# Side-chain choices in a minibinder for a DinB-like protein

The target is a DinB-like domain-containing protein from Dictyobacter. Its binding site is mostly helical, drawn from both ends of the sequence, with nonpolar side chains flanked by charged ones.

Target sequence: MAITSSLELMTPWRLLRSLRKTPYILQTLLRQVTSSQAQQAPHDAHEWSIIEVLCHLRDYEEIFFRRALLIITEECPHIPIPESNEELARKGEYKQQNITTVLDSLFTTRQAFLQTLNDLNEDQWMREGIHSEQFPITLKEAVLQVIIHDIDHIEQITQLLHEQDRRSNLA

Starting 74-residue minibinder: SGYRFLIHLIIFDEDYDDDEEVLEELVDVLLNMDPDLDGEEVPKAFMEELDDVDEEDVEELVERYNYLESFYGR

The predicted pose of the binder on its target:
């Protein structure tokens, strides 16, 4: 097994490949998950259910895509600060959403995102924006943030699936 | 968590990115992995179970993990 270096993972080709993989991993993890199972409240009432995590991924996919488009189309833009996670969840009624509808929306946006990125040259990948009014980021870094965000929530979903399986076996 | 290191391997180091059967097998490993493994111990313990992994590979994985964690925290 060859381990990809930190420098190599930031090439456009590898970033695009990673962006293609995360939706497929999510689809595979969730293939047998029903809408009722996705809506099931976790043991810790302060944690999100599977459907709430997926709605968050859907909303942030749109936010990340708009951020990338801003960097592509404007000269060093100020990237807007999104609404809080709590406000997005309240407005979107995350707890009651349907897993198929949410995944379809997420993957449709990812496909548009990938199509946009696929045609870019190296100069465009090096374009910058001002993140959270604090520091510059390149488009490469903005895309890496999407991948890391996916990884965080794939981990979270995996943990929730394990929790549900353990509780089912003990019942 | 140990899941995070395995997810990193699947995403960044895969030799199998276009093969759905292989990705499904790797996801099955993810679902059966011990959730209680220490995140910093996972690269070494996990890689030691793979026959063709050496210490240089483990060091590279840890270096990359630390880079990505520092970047995400920026």
């Amino acid at each position: 097994m060859a381990i990809t270096s930190s420098l190599e993972l930031m090439t456009p080709w590898r970033l695009l490949r990673s962006l293609r993989k995360t939706p497929y991993i999510l689809q595979t993890l969730l293939r047998q998950v029903t809408s009722s199972q996705a809506q099931q409240a976790p043991h810790d009432a302060h944690e999100w259910s599977i459907i709430e995590v997926l709605c968050h991924l859907r909303d942030y996919e749109e936010i990340f895509f708009r951020r990338a488009l801003l960097i592509i189309t404007e000269e060093c833009p100020h990237i807007p600060i999104p609404e809080s996670n709590e406000e997005l969840a309240r407005k979107g009624e995350y707890k009651q959403q349907n897993i198929t509808t949410v995944l379809d929306s997420l993957f449709t946006t990812r496909q548009a995102f990938l199509q946009t990125l696929n045609d870019l040259n190296e100069d465009q990948w090096m374009r910058e924006g001002i993140h959270s009014e604090q520091f510059p980021i390149t488009l490469k870094e903005a895309v890496l943030q999407v991948i890391i965000h996916d990884i965080d929530h794939i981990e979270q979903i995996t943990q929730l699936l394990h929790e549900q399986d353990r509780r089912s076996n003990l019942a | 968590s140990g899941y995070r290191f395995l997810i990193h391997l699947i995403i960044f180091d895969e030799d199998y990115d276009d093969d759905e059967e292989v990705l499904e097998e790797l996801v099955d490993v993810l679902l059966n992995m011990d959730p209680d493994l220490d995140g910093e111990e996972v690269p070494k313990a996990f890689m030691e179970e793979l026959d063709d992994v050496d210490e240089e590979d483990v060091e590279e994985l840890v270096e990359r993990y630390n880079y990505l964690e520092s970047f995400y925290g920026r």

All structures and outcomes here are computed predictions, untested by experiment. Each mutant makes substitutions in the incumbent, the best binder so far, and they carry forward only if it is predicted to bind better.

## 1. F12→W/Y72→W

What does F12→W/Y72→W do to binding?

Result: Predicted binding is reduced. Binder F12 lies against target I147 and I151, whereas W12 leaves I151 and reaches target M10 and L144. Binder position 72 trades target I148 for E141 and Q145. The larger rings may fit this nonpolar patch less well, though neither is tested alone.

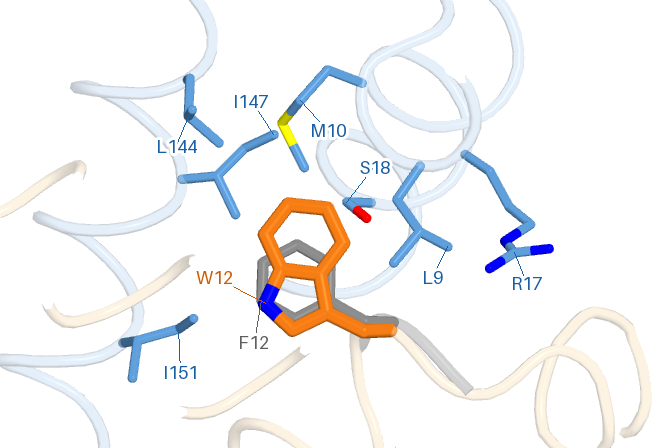
F12→W near target M10, L144, I147 and I151, with the old side chain gray, the new one orange and target residues blue. Dashes in these pictures mark polar contacts in a single prediction; a bond that most other predictions lack is treated as absent in the text.

## 2. E14→D/E20→P

Is E14→D/E20→P worth pursuing?

Result: Yes, it is predicted to bind better and becomes the incumbent. In the binder's loop, E14 hardly reaches the target, but the shorter D14 forms salt bridges with target R14 and R17 and a hydrogen bond to T4. In helix 2, binder P20 rests on target Y24, as E20 did. The new charge pairs are a plausible cause, although proline may contribute.

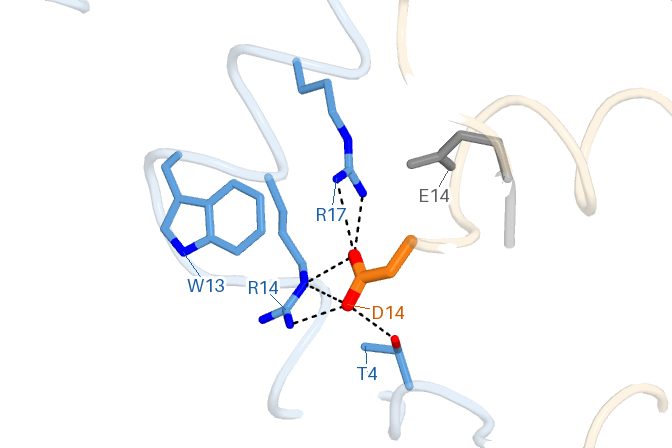
E14→D near target T4, W13, R14 and R17, with the old binder laid onto the new pose.

## 3. E60→K/F71→Q/Y72→Q

Does E60→K/F71→Q/Y72→Q help or harm binding?

Result: It harms predicted binding greatly. In binder helix 4, F71 covers target E141 and L144, and Y72 covers target I148 and D152. The pose shifts, with the glutamines meeting target H131, S132 and H149, and binder position 60 loses target I3. Removing aromatic cover from nonpolar residues may be part of the cost.

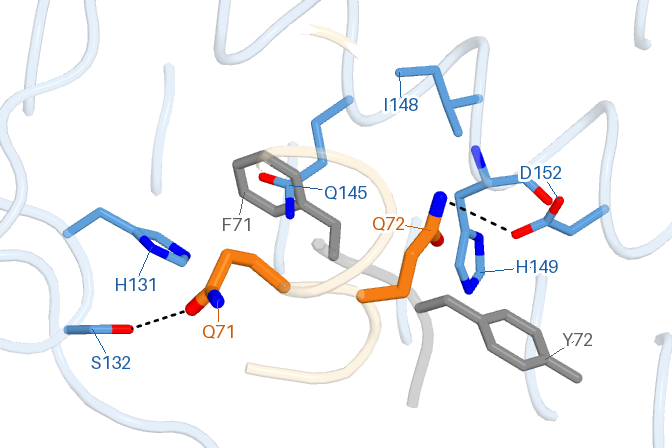
F71→Q/Y72→Q near target H131, S132, I148 and H149, with the old binder laid onto the new pose.

## 4. R4→H/D13→Q/L31→V

Does binding get better or worse with R4→H/D13→Q/L31→V?

Result: Far worse, by prediction. In the incumbent, binder R4 forms salt bridges with target D152 and E155, and binder L31 leans on target L29. The mutant cannot be placed reliably, so its contacts are unknown. A shorter, mostly neutral histidine would probably serve the two acids poorly.

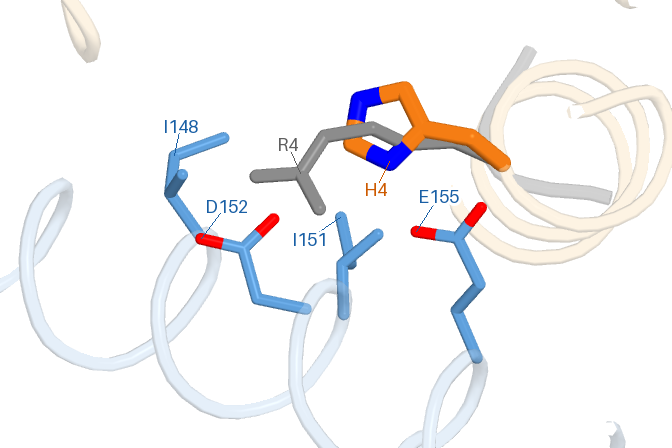
R4→H beside target I148, I151, D152 and E155.

## 5. I11→V

How does I11→V affect binding?

Result: Predicted binding is about the same, so the incumbent stays. In helix 1, binder V11 retains target S18, T22 and I151 but gives up packing against K21 and I25. Isoleucine's extra carbon appears dispensable here.

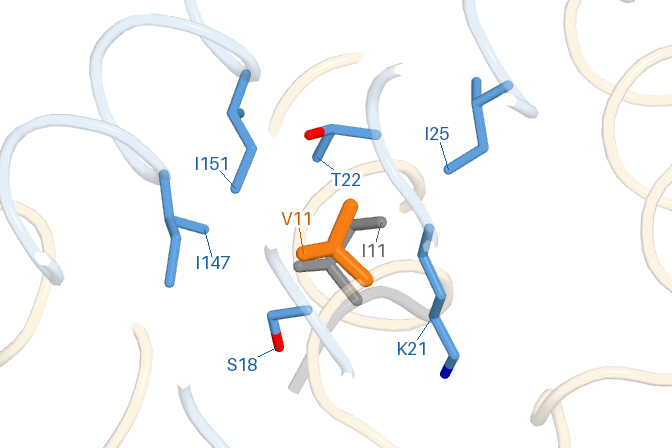
I11→V among target S18, K21, T22, I25 and I151.

## 6. I11→V/D13→F/P43→V

Is I11→V/D13→F/P43→V worth keeping?

Result: Yes, predicted binding improves, and all three substitutions carry forward. Binder V11 adds a backbone hydrogen bond to target K21, while binder F13 only grazes that lysine and position 43 makes no lasting contact. The pose shifts, bringing binder F12 onto target M10 and binder D15 into a salt bridge with target R17. The gain may lie in this resettling, and no single substitution can be credited.

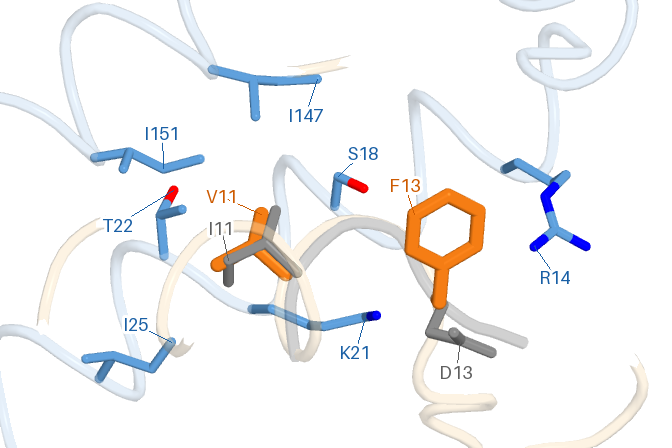
I11→V/D13→F near target S18, K21, T22 and I151.

## 7. R64→Q

Does R64→Q help binding or harm it?

Result: It is predicted to help, and Q64 joins the incumbent. This helix 4 position moves from target I3 to M10. As the pose shifts, binder I10 meets target I25 and binder D14 pairs with target R14. A shorter, neutral side chain may settle more easily beside methionine.

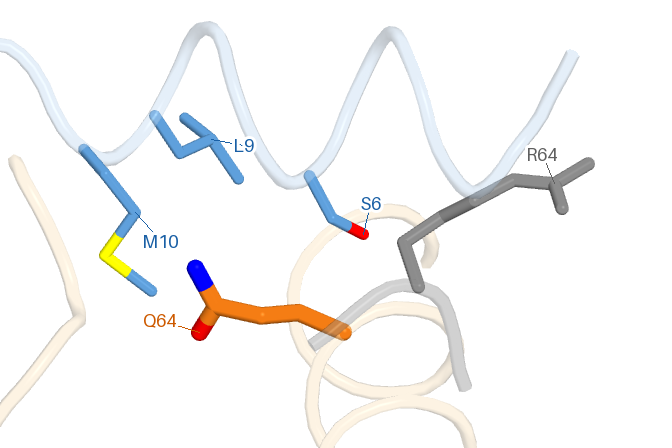
R64→Q near target S6, L9 and M10, with the old binder laid onto the new pose.

## 8. D15→A/E60→W

Is binding better or worse with D15→A/E60→W?

Result: Worse, as modelled. Binder E60 only brushes target L9, whereas W60 lies against it and hydrogen-bonds to target E8. However, binder A15 loses aspartate's faint contact with target R17, and binder D18 loses its salt bridge to that arginine. The loop's losses may outweigh the added packing, or tryptophan may carry its own cost.

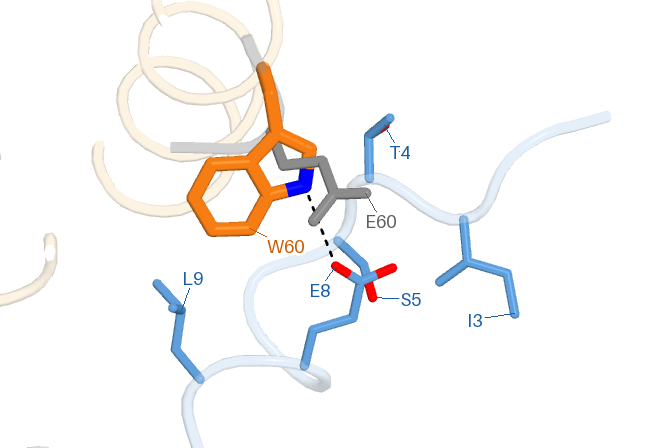
E60→W near target I3, E8 and L9.

## 9. F12→L

What is the consequence of F12→L for binding?

Result: Predicted binding falls. Binder F12 spans target M10, L144, I147 and I151, while L12 merely skims target R14 and S18. Being nonpolar seems insufficient here. Since a mutant with tryptophan also fares worse, phenylalanine's particular size and shape probably matter.

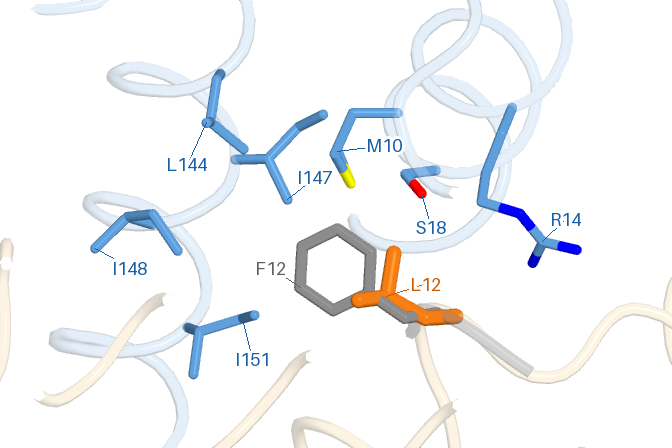
F12→L near target M10, L144, I147 and I151.

## 10. H8→K

Is H8→K worth taking further?

Result: No, it is expected to bind worse. In helix 1, binder H8 scarcely meets target I151, whereas K8 packs against it, and binder L61 and L68 gain contact with target L9. These added contacts do not explain the decline.

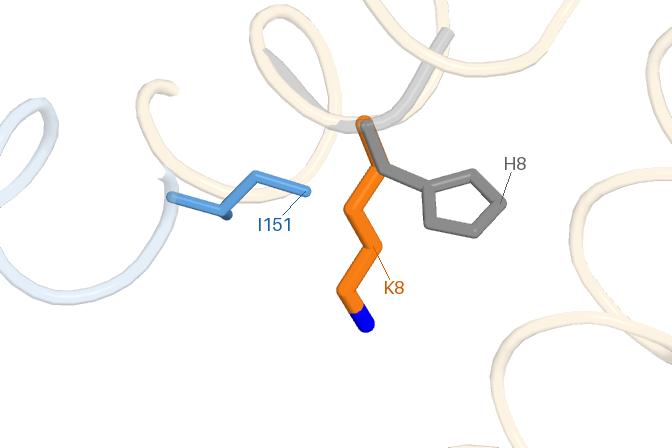
H8→K beside target I151.

## 11. F12→K/F13→D

Put plainly, does F12→K/F13→D help or harm?

Result: It does great harm to predicted binding. Binder K12 abandons the nonpolar patch that F12 covers and only brushes target K21, while binder D13 preserves the backbone hydrogen bond to that lysine. The pose shifts, and binder V11 loses target T22. Replacing a well-packed ring with a charge is the likeliest cause.

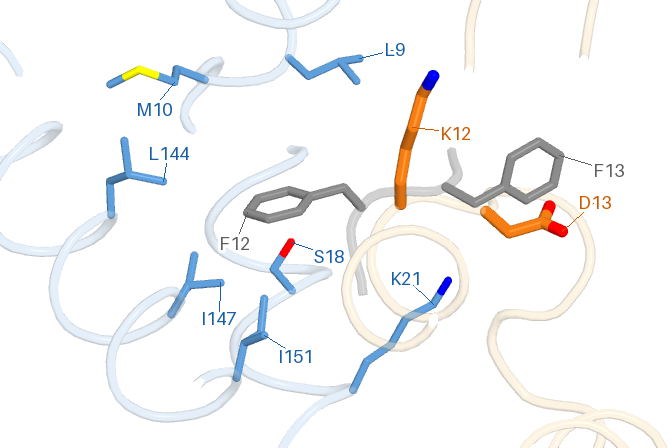
F12→K/F13→D near target M10, K21, L144, I147 and I151.

## 12. Y3→H/I10→T/D15→R

Does binding strengthen or weaken with Y3→H/I10→T/D15→R?

Result: It weakens, according to the prediction. Binder Y3 lies across target T158, Q159 and H162, but H3 keeps only H162, without the hydrogen bond. Binder T10 loses isoleucine's contact with target I25, and binder R15 makes no lasting contact. Thinner packing along helix 1 may be responsible, as may a positive charge near target R17.

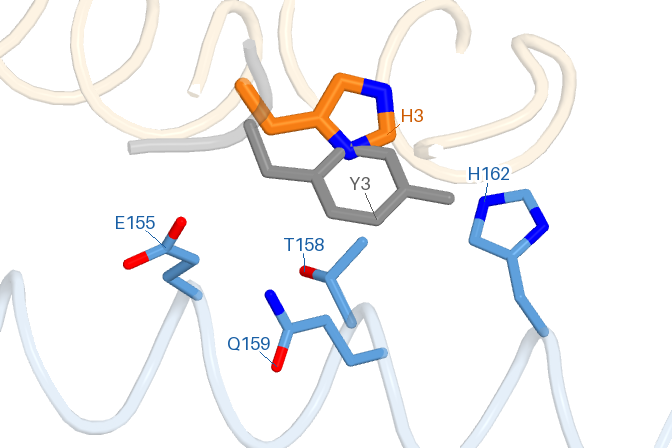
Y3→H beside target E155, T158, Q159 and H162.

## 13. E24→Q/Q64→D/L68→T

What happens to binding with E24→Q/Q64→D/L68→T?

Result: Modelled binding is reduced. Binder E24 hydrogen-bonds to target Y24, touches T28 and forms a salt bridge with R31, whereas Q24 offers just a hydrogen bond to that arginine. Binder D64 leaves target M10 for S6 and L9, and binder T68 settles on target I148. These new contacts may not repay what helix 2 loses.

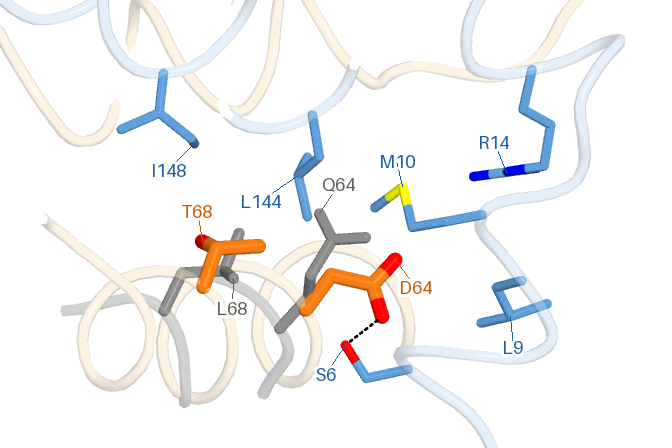
Q64→D/L68→T near target S6, L9, M10 and I148.

## 14. I7→L/N32→L/L68→S

Does I7→L/N32→L/L68→S deserve pursuing?

Result: No, it is predicted to bind far worse. Binder L7 keeps target I151 and I154 but loses E155, while binder L32 and S68 make only glancing contacts. Binder I10 also parts from target I25, and binder L30 from target T158. Different branching at position 7 may disturb nearby packing, though the contacts do not clearly explain so large a drop.

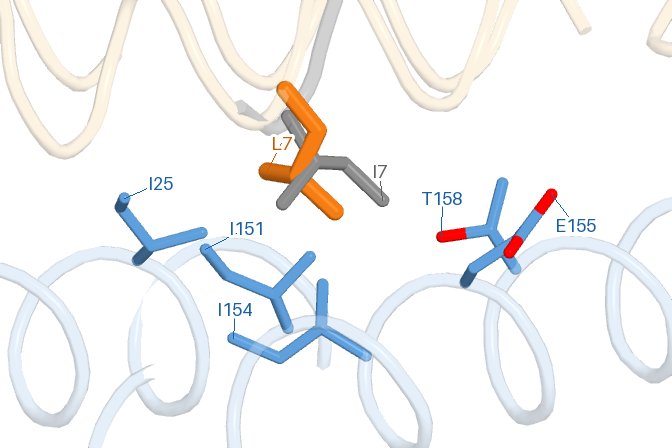
I7→L among target I25, I151, I154, E155 and T158.

## 15. D15→S

Is D15→S a help or a hindrance?

Result: Neither, really, in the prediction, so the incumbent keeps D15. Aspartate and serine both just graze target R17 from the binder's loop, suggesting that this particular charge contributes little.

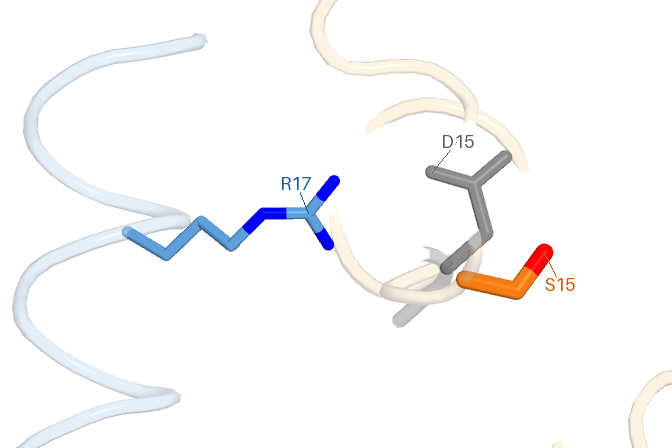
D15→S beside target R17.

## 16. R4→K/F12→R

Does binding improve or worsen with R4→K/F12→R?

Result: It is predicted to worsen sharply. Binder K4 keeps the salt bridge to target D152 but loses the one to E155, perhaps because lysine lacks arginine's broad, forked tip. Binder R12 still lies on target I147 and I151, but brings a charge to that nonpolar surface. Either substitution could be costly.

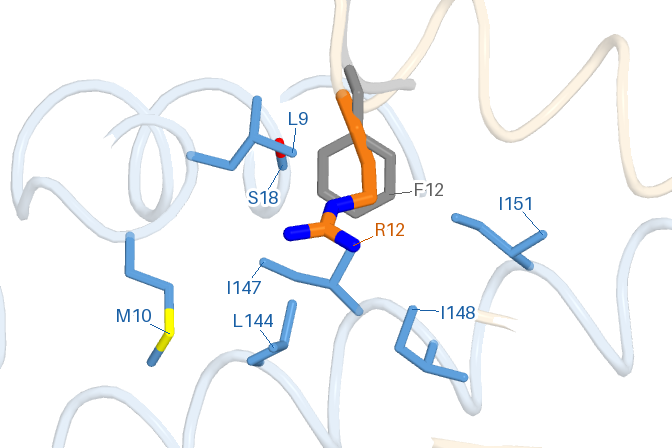
F12→R near target L9, M10, L144, I147 and I151.

## 17. F5→L

What does F5→L mean for binding?

Result: Predicted binding is enhanced, and the mutant becomes the incumbent. Neither side chain at this helix 1 position steadily touches the target. Elsewhere, binder D14 gains target W13 and binder Q64 gains target L9. The effect may be indirect, and the contacts do not reveal its cause.

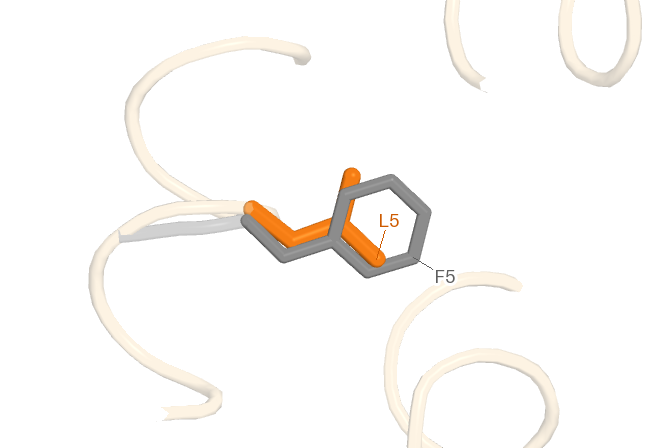
F5→L, with no target residue close enough to be drawn.

## 18. Y16→F

Is Y16→F worth adopting?

Result: Not for binding, which is predicted to stay about the same. Binder Y16 has no lasting contact, and F16 only skims target K21. The hydroxyl at this loop position seems to matter little, and the incumbent stays.

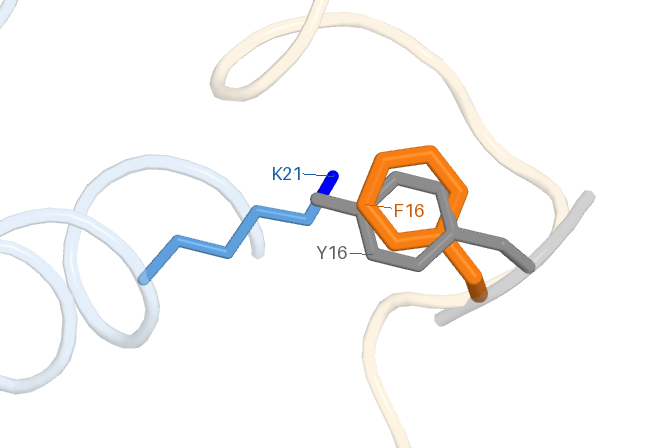
Y16→F beside target K21.

## What the target wants from a binder

The best design is mutant 17, which carries F5→L/I11→V/D13→F/E14→D/E20→P/P43→V/R64→Q. It is predicted to bind far better than the start, with a confidently modelled interface.

Final sequence: SGYRLLIHLIVFFDDYDDDPEVLEELVDVLLNMDPDLDGEEVVKAFMEELDDVDEEDVEELVEQYNYLESFYGR

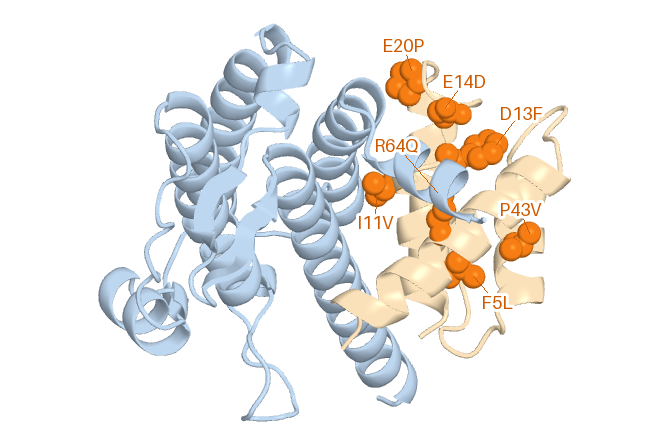
The final complex, with the target pale blue, the binder pale orange and side chains that differ from the start as orange spheres.

The predictions favor a nonpolar center on binder helix 1: I7 against target I151 and I154, I10 against target I25, valine or isoleucine at 11, and phenylalanine at 12 against target I147 and I151. The evidence is clearest for binder F12, where leucine alone lowers predicted binding.

Around that center, they favor matched charges: binder R4 with target D152 and E155, binder D14 and D17 with target R14 and R17, and binder E24 and D28 with target R31. Binder Y3 covers target T158, Q159 and H162, while binder P20, L23, V27 and L31 line the target helix from Y24 to L29. Much of this rests on contacts and combined substitutions, but single substitutions support neutral glutamine over arginine at binder position 64 and leucine over phenylalanine at 5.

The predictions disfavor lysine at binder position 8 and every tested mutant that replaces F12. With less certainty about the individual cause, they also disfavor replacing R4, neutralizing E24, or swapping the packing residues at 3, 10, 71 and 72 for smaller polar ones.